Editing a nanobody against a Vibrio ostreicida DUF2498 protein

A phenylalanine on a target helix lay at the heart of the modelled site, touched by two loops of a nanobody, with a lysine one turn away. The target was a DUF2498 family protein from Vibrio ostreicida, possibly a single domain of it. Every verdict on binding here came from a computed assessment of a modelled structure, and nothing was measured.

Target sequence: MNKKQIISKSDLILIANHLIQQHSDYLPDMRADSVSEQNGVVVFKGDCLLDKHGFPSTHTPKAFNIFKYLTLRLSKEFTLQP

Starting nanobody: EVQLVESGGGTVQPGGSLRLSCEVSGTISSIYEMGWDRQAPGKQRELVATIRSDGTTNYADSVKGRFAISRDKDKNTVYLEMNNLKPEDTAVYYCDVGQIFRRTRKPQFSWGQGTQVTVSS

Here is the predicted structure of the unmutated complex.
């Protein structure tokens, strides 16, 4: 039985941004800037690196990889404070 | 807000097949990615398959050659065809969707509540 740690949004965002910098898809502009919880997972948001016209750029796939990775990686250990 | 509804789960014998479906409804902007992940009892949630708006697919090594992801663009529905099922495929399977909201320039990921798949002899 895995027991999740209760954590604040601000602390979880700090952990997420540390993990982002270690990820192979990392680019300098990538940051998680908010988190919420739904259906047993913690969900992160940040810039998805769209081009100047608002369409996916060559970097957008990497942003999506990172934000999904954060959810899958961190939802095992953490749940947000009420 | 979006809602994701998974269906098609059930119990099958080893070697059997199932087809999962997930329909996305609610506030839909630009769906960039749809996918499936799963969680077995006592195990960590893992990525199973993804399909992107350009048709690119990706699979976990444990399911390559046995599972196939596809989507119906007209219905905002994603499918997972599961063949040659094994006891280790037993898990709750969750649908996920990643949208792009151009105004905020942020992805919006949503996950469903899951559908149970049990492979038992």
């Amino acid at each position: 039985m895995n027991k999740k740690q209760i954590i604040s949004k601000s602390d979880l965002i700090l952990i997420a941004n540390h993990l982002i910098q270690q990820h192979s898809d990392y680019l300098p502009d990538m940051r998680a800037d908010s988190v919420s919880e739904q259906n047993g997972v913690v969900v992160f948001k940040g810039d998805c690196l769209l081009d100047k016209h608002g369409f996916p750029s060559t970097h957008t796939p990497k942003a999506f990889n990172i934000f999904k990775y954060l959810t899958l990686r961190l939802s095992k250990e953490f749940t947000l404070q009420p | 807000e979006v809602q994701l509804v998974e269906s098609g789960g059930g119990t099958v014998q080893p070697g059997g097949s199932l087809r999962l479906s997930c329909e996305v409804s609610g506030t839909i902007s630009s769906i960039y990615e749809m996918g499936w992940d799963r969680q077995a009892p006592g195990k960590q949630r893992e990525l199973v398959a993804t399909i992107r708006s350009d048709g690119t697919t990706n699979y976990a090594d444990s399911v390559k050659g046995r599972f196939a992801i596809s989507r119906d663009k007209d219905k905002n529905t994603v499918y997972l065809e599961m063949n040659n099922l094994k006891p280790e495929d037993t898990a709750v399977y969750y649908c996920d969707v990643g949208q792009i909201f151009r105004r905020t320039r942020k992805p919006q990921f949503s996950w469903g509540q899951g559908t149970q798949v049990t492979v038992s002899s």

Numbering runs sequentially along each chain, not by an antibody scheme. The phenylalanine was target F64, and the lysine, target K68, formed salt bridges with binder E33 and D96. The nanobody's CDR3 loop supplied much of the interface, helped by CDR1, CDR2 and the framework. Each mutant was built on the current lead, initially the starting nanobody, and compared with it.

The first mutant was R52I+G98S+R102K. In CDR2, R52 had hydrogen-bonded to target N65 and the backbone of P61. In CDR3, G98 had grazed target F64, and R102 had lain against target G54 and F55. This was a far poorer predicted binder. No reliable pose emerged, so contacts could not explain the loss.

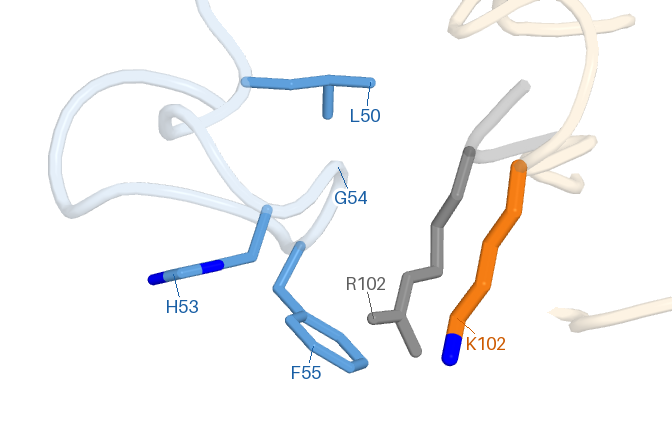
R102K near target L50, H53, G54 and F55, with the old side chain gray, the new one orange and the target's residues blue. Only one of the repeated predictions is pictured each time, with dashes for its possible hydrogen bonds; the text follows the consensus of the predictions, so the two can differ.

K106T+P107I+Q108R changed a stretch of CDR3. K106 had formed a salt bridge with target D33, P107 had rested on target C48, F64 and F67, and Q108 had brushed target K45. The calculation favored this mutant, which became the current lead. I107 kept proline's partners, added target D47 and A63, and made a backbone hydrogen bond with target G46. Proline lacks a backbone NH to donate, so its replacement plausibly helped, though it was not tested alone. The gain came even though T106 lost the salt bridge and R108 sat near the like charge of target K45.

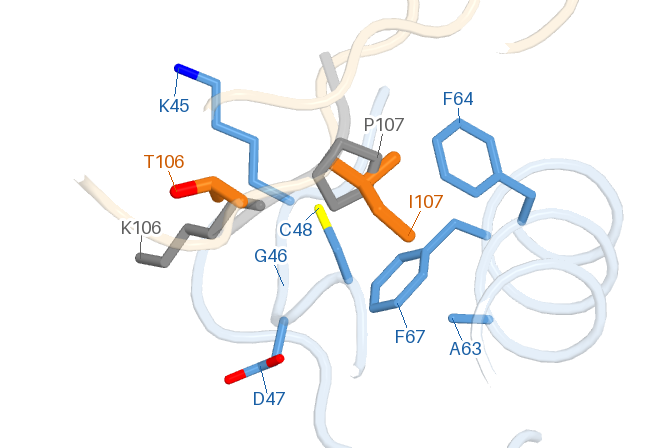
P107I and K106T with target G46, C48, F64 and F67.

Next came R52L+I107F+F109E. R52 had held target P61 and N65, while I107 and its CDR3 neighbor F109 had shared target F64 and F67. The mutant underperformed badly in silico. L52 and F107 lost their predecessors' hydrogen bonds, and E109 touched only target K68. A carboxylate was probably a poor cover for an aromatic patch, but any of the edits could have contributed.

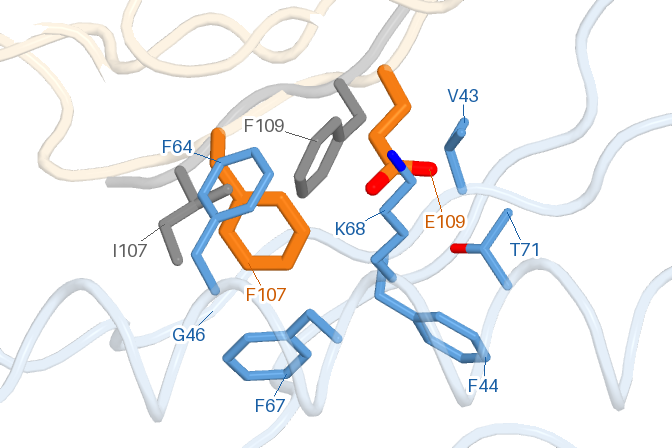
I107F and F109E with target F44, F64, F67 and K68.

In D96E+G98A+F109I, all within CDR3, D96 had paired with target K68, G98 had skimmed target F64, and F109 had covered both along with target F67. The result was strongly disfavored by the calculation. E96 kept the salt bridge and A98 pressed on target F64, but I109 no longer reached that ring. Extra bulk at 96 and 98, or the smaller side chain at 109, may have spoiled the fit.

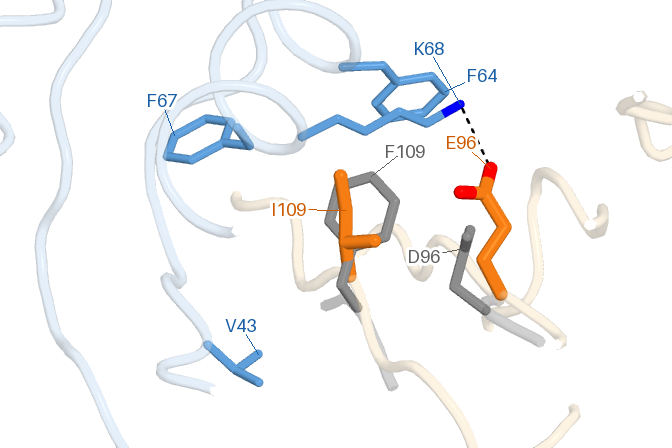
F109I and D96E with target V43, F64, F67 and K68.

Y32Q+I100M+F109Y altered three residues surrounding target F64. Y32 in CDR1 had also touched target P56 and T60, and I100 in CDR3 had met target C48, L50 and P56. A much poorer predicted binder resulted. M100 and Y109 kept their partners, and Y109 added a hydrogen bond to the backbone of target F64, but Q32 retained only F64. Losing the ring at 32 was one plausible cost.

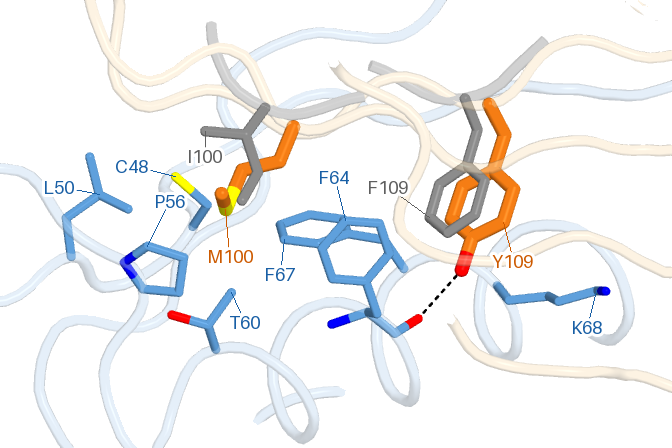
I100M and F109Y with target C48, L50, F64 and F67.

R105I+T106D+F109W followed in CDR3. R105 had hydrogen-bonded to the backbone of target C48 and L50, T106 had touched target G46, and F109 had sat on the aromatic patch. The calculation disfavored it. I105 lost the bond to target L50, while D106 gained a salt bridge with target K45 and W109 a hydrogen bond to the backbone of target F64. New polar contacts must repay the cost of shedding water, and these perhaps did not.

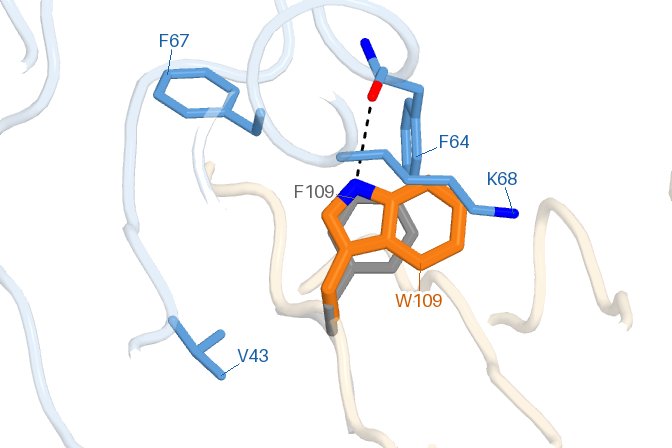
F109W with target V43, F64, F67 and K68.

S110Y changed a single CDR3 residue that had only brushed target Q38. It outperformed the current lead in silico and took its place. Y110 made equally faint contact with target Q38, so the contacts did not explain the gain.

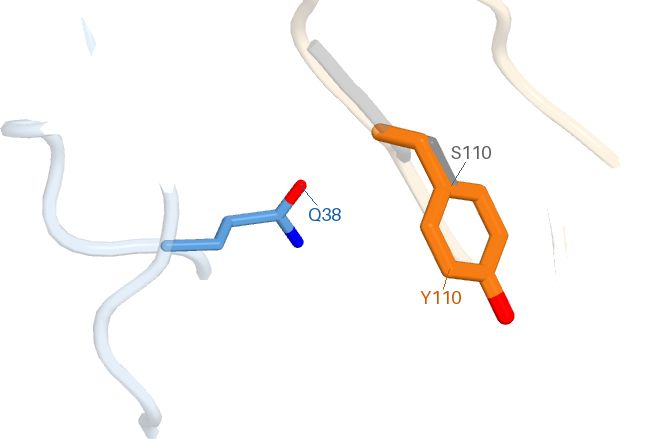
S110Y beside target Q38.

G98F+I100L+I107Q involved the glycine near target F64 and two isoleucines that had lain against target C48 and F64. This mutant was heavily disfavored by the calculation, and the model gave no trustworthy placement. Crowding at 98 and a polar amide at the hydrophobic position 107 were possible causes.

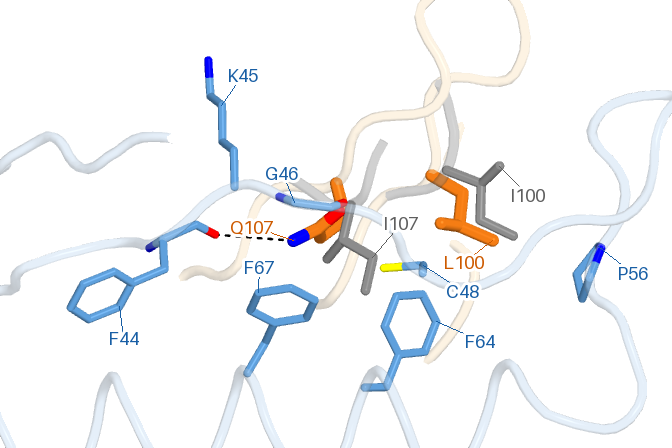
I107Q and I100L with target G46, C48, F64 and F67.

In R52K+I100L+Y110H, the old residues had been bonded to target P61 and N65, set against target C48, L50 and F64, and just within reach of target Q38, respectively. It was a poorer predicted binder. L100 preserved the hydrophobic contacts and H110 stayed peripheral, but K52 lost the hydrogen bonds. Positive charge alone apparently could not replace arginine's branched set of donors, although the other edits may also have mattered.

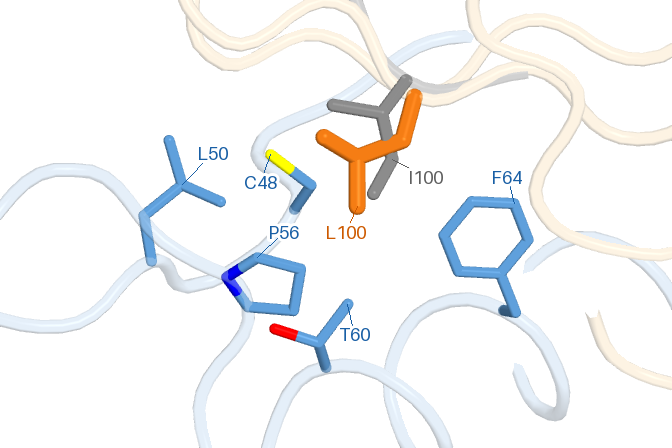
I100L with target C48, L50, P56 and F64.

R52L+I107F+Y110S replaced residues bonded to target P61 and N65 (R52) and target G46 (I107), and restored serine near target Q38. It underperformed by a wide margin in silico. F107 spread onto target F44 and K45 but lost the backbone bond, and L52 merely leaned on target P61. Binder F109 was intact this time, suggesting that the repeated pair of edits was costly, though undoing S110Y probably contributed.

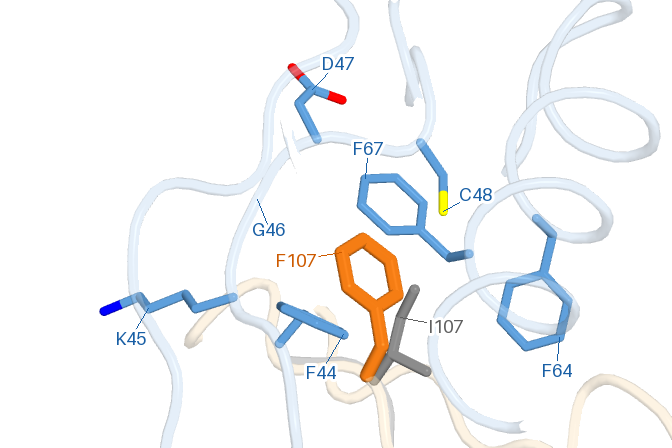
I107F with target F44, G46, C48 and F67, with the old binder laid onto the new pose.

S30D changed a CDR1 residue with no lasting target contact. Predicted binding was essentially unchanged, and the current lead stayed. D30 also found no partner, which likely explained why the charge was tolerated.

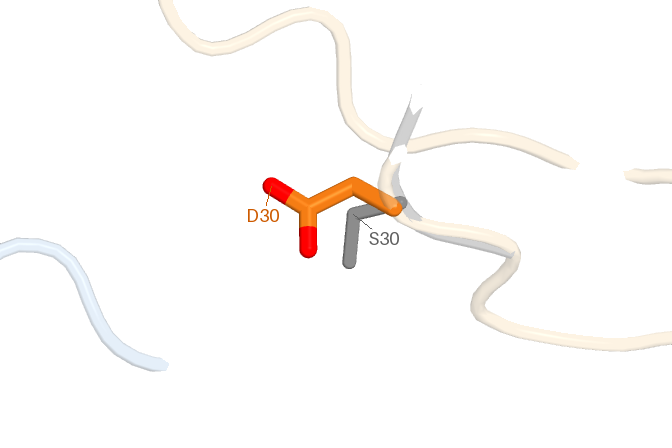
S30D, with no target residue close enough to be drawn.

Before E33Q+R102E+F109M, E33 in CDR1 had paired with target K68, R102 had touched target F55, and F109 had covered target F64, F67 and K68. The mutant was a far poorer predicted binder. Q33 lost the salt bridge, E102 shifted to target L50, and M109 lost target F67. Reduced charge pairing and thinner packing could both have been responsible.

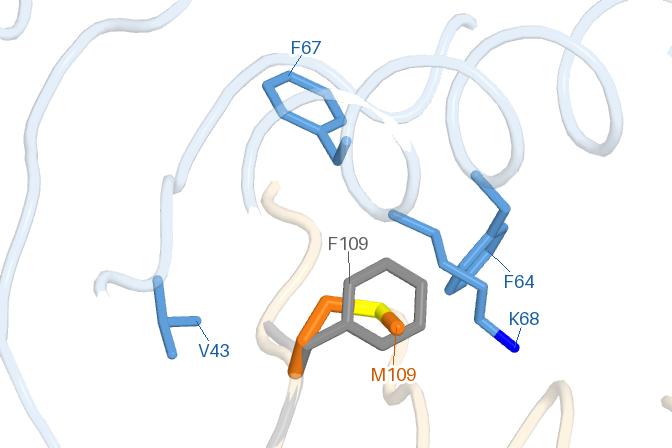
F109M with target V43, F64, F67 and K68.

Q99N shortened a CDR3 side chain that had scarcely reached target F64. The calculation disfavored it. N99 made the same faint contact, while binder F109 lost a backbone hydrogen bond to target Q38. The glutamine may have supported the loop's shape, since its own contacts offered no explanation.

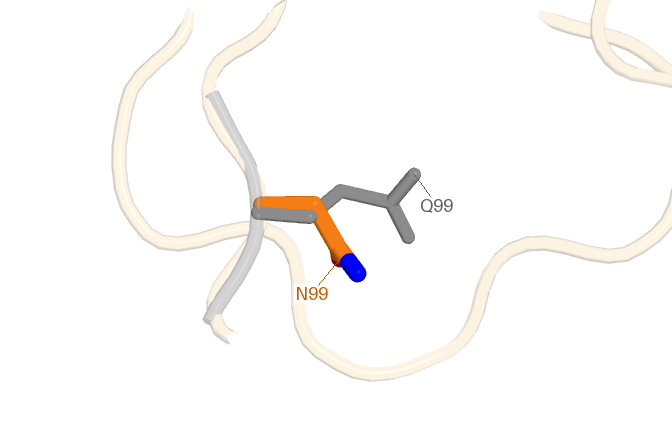
Q99N, with no target residue near enough to be shown.

R108Q removed a positive charge that had lain against target K45. It came out about level in silico and was not kept. Q108 hydrogen-bonded to that lysine, so the apparent repulsion had probably cost little, perhaps because water screened it.

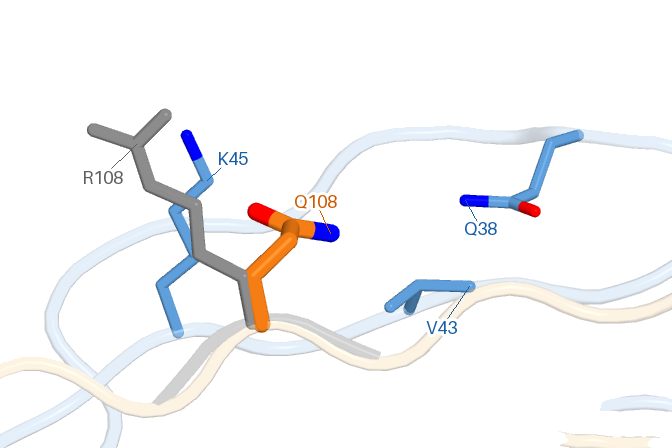
R108Q with target Q38, V43 and K45.

In the CDR3 mutant F101Y+R102L+Y110F, F101 had lacked a steady partner, R102 had touched target F55, and Y110 had grazed target Q38. This was a better predicted binder and became the current lead. The new side chains made little or no contact, but binder E33 now met target F64 and framework Q113 met target N39. The benefit may have been indirect, and no single edit could be credited.

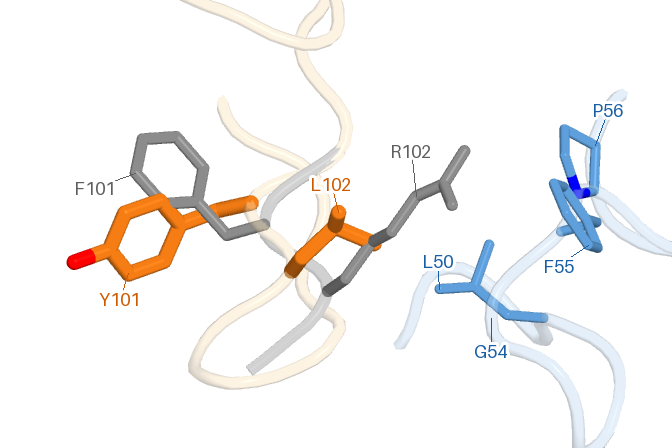
R102L and F101Y with target L50, G54, F55 and P56.

R52L+R108E+F109H changed the arginine bonded to target P61 and N65, the arginine beside target K45, and the ring on target F64, F67 and K68. The calculation strongly disfavored it. E108 formed a salt bridge with target K45, but L52 made no hydrogen bonds and H109 kept only target F64. Those losses seemingly outweighed the new charge pair.

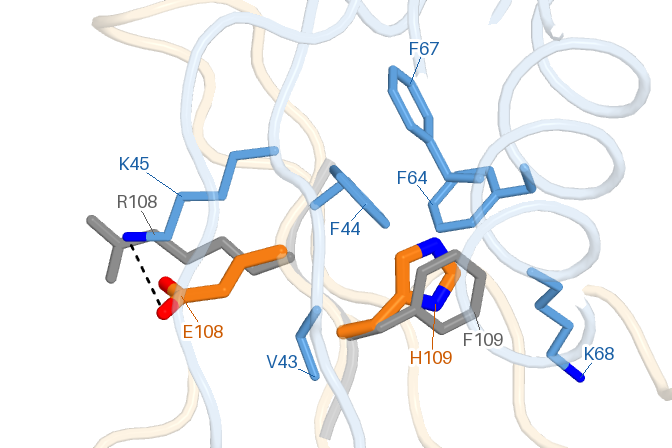
F109H and R108E with target K45, F64, F67 and K68.

R52I+G98R+I100V altered the same CDR2 arginine, the glycine by target F64, and the isoleucine on target C48, L50, P56 and F64. It underperformed severely in silico and gave no dependable pose. Every mutant without a dependable pose had replaced G98, hinting at little room there, although other edits always came along.

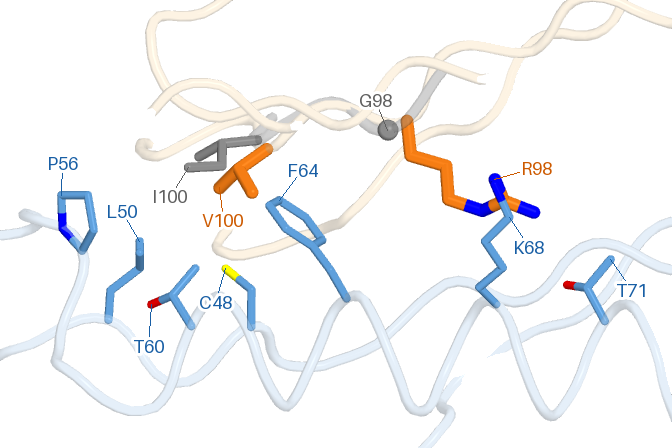
I100V and G98R with target C48, L50, F64 and K68.

The best design carried F101Y+R102L+K106T+P107I+Q108R+S110F and was a far better predicted binder than the start.

Final nanobody: EVQLVESGGGTVQPGGSLRLSCEVSGTISSIYEMGWDRQAPGKQRELVATIRSDGTTNYADSVKGRFAISRDKDKNTVYLEMNNLKPEDTAVYYCDVGQIYLRTRTIRFFWGQGTQVTVSS

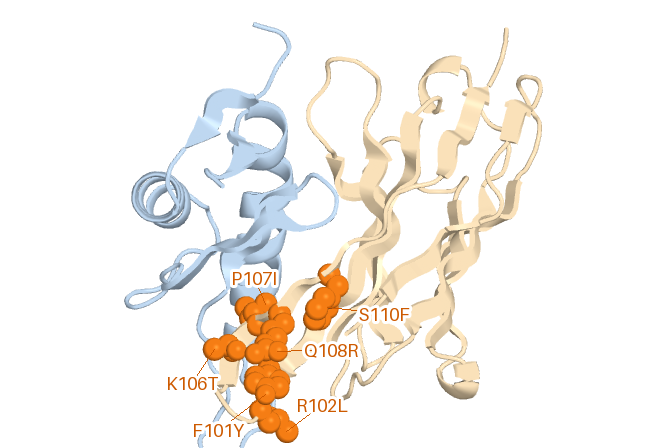
The final complex, with the target pale blue, the binder pale orange and side chains that differ from the start as orange spheres.

The predictions favored hydrophobic cover over target F64, F67 and the nearby C48, supplied by binder Y32, I100, I107 and F109, with a backbone at 107 able to bond to target G46. Around this core they favored acidic E33 and D96 facing target K68, and arginine at 52 for target P61 and N65. Binder R105 held the backbone of the target loop, and framework R45 and W111, never edited, covered target V41 and its surroundings. An aromatic residue at binder position 110 was favored for unclear reasons, while 30 and 108 tolerated the single edits tried.

The calculation disfavored mutants that enlarged binder G98, shortened Q99, or replaced R52, I100, I107 or F109, even conservatively. Except for Q99N, these warnings came from combined edits and were less certain for any one position. An added salt bridge or hydrogen bond did not rescue predicted binding when the core was also altered.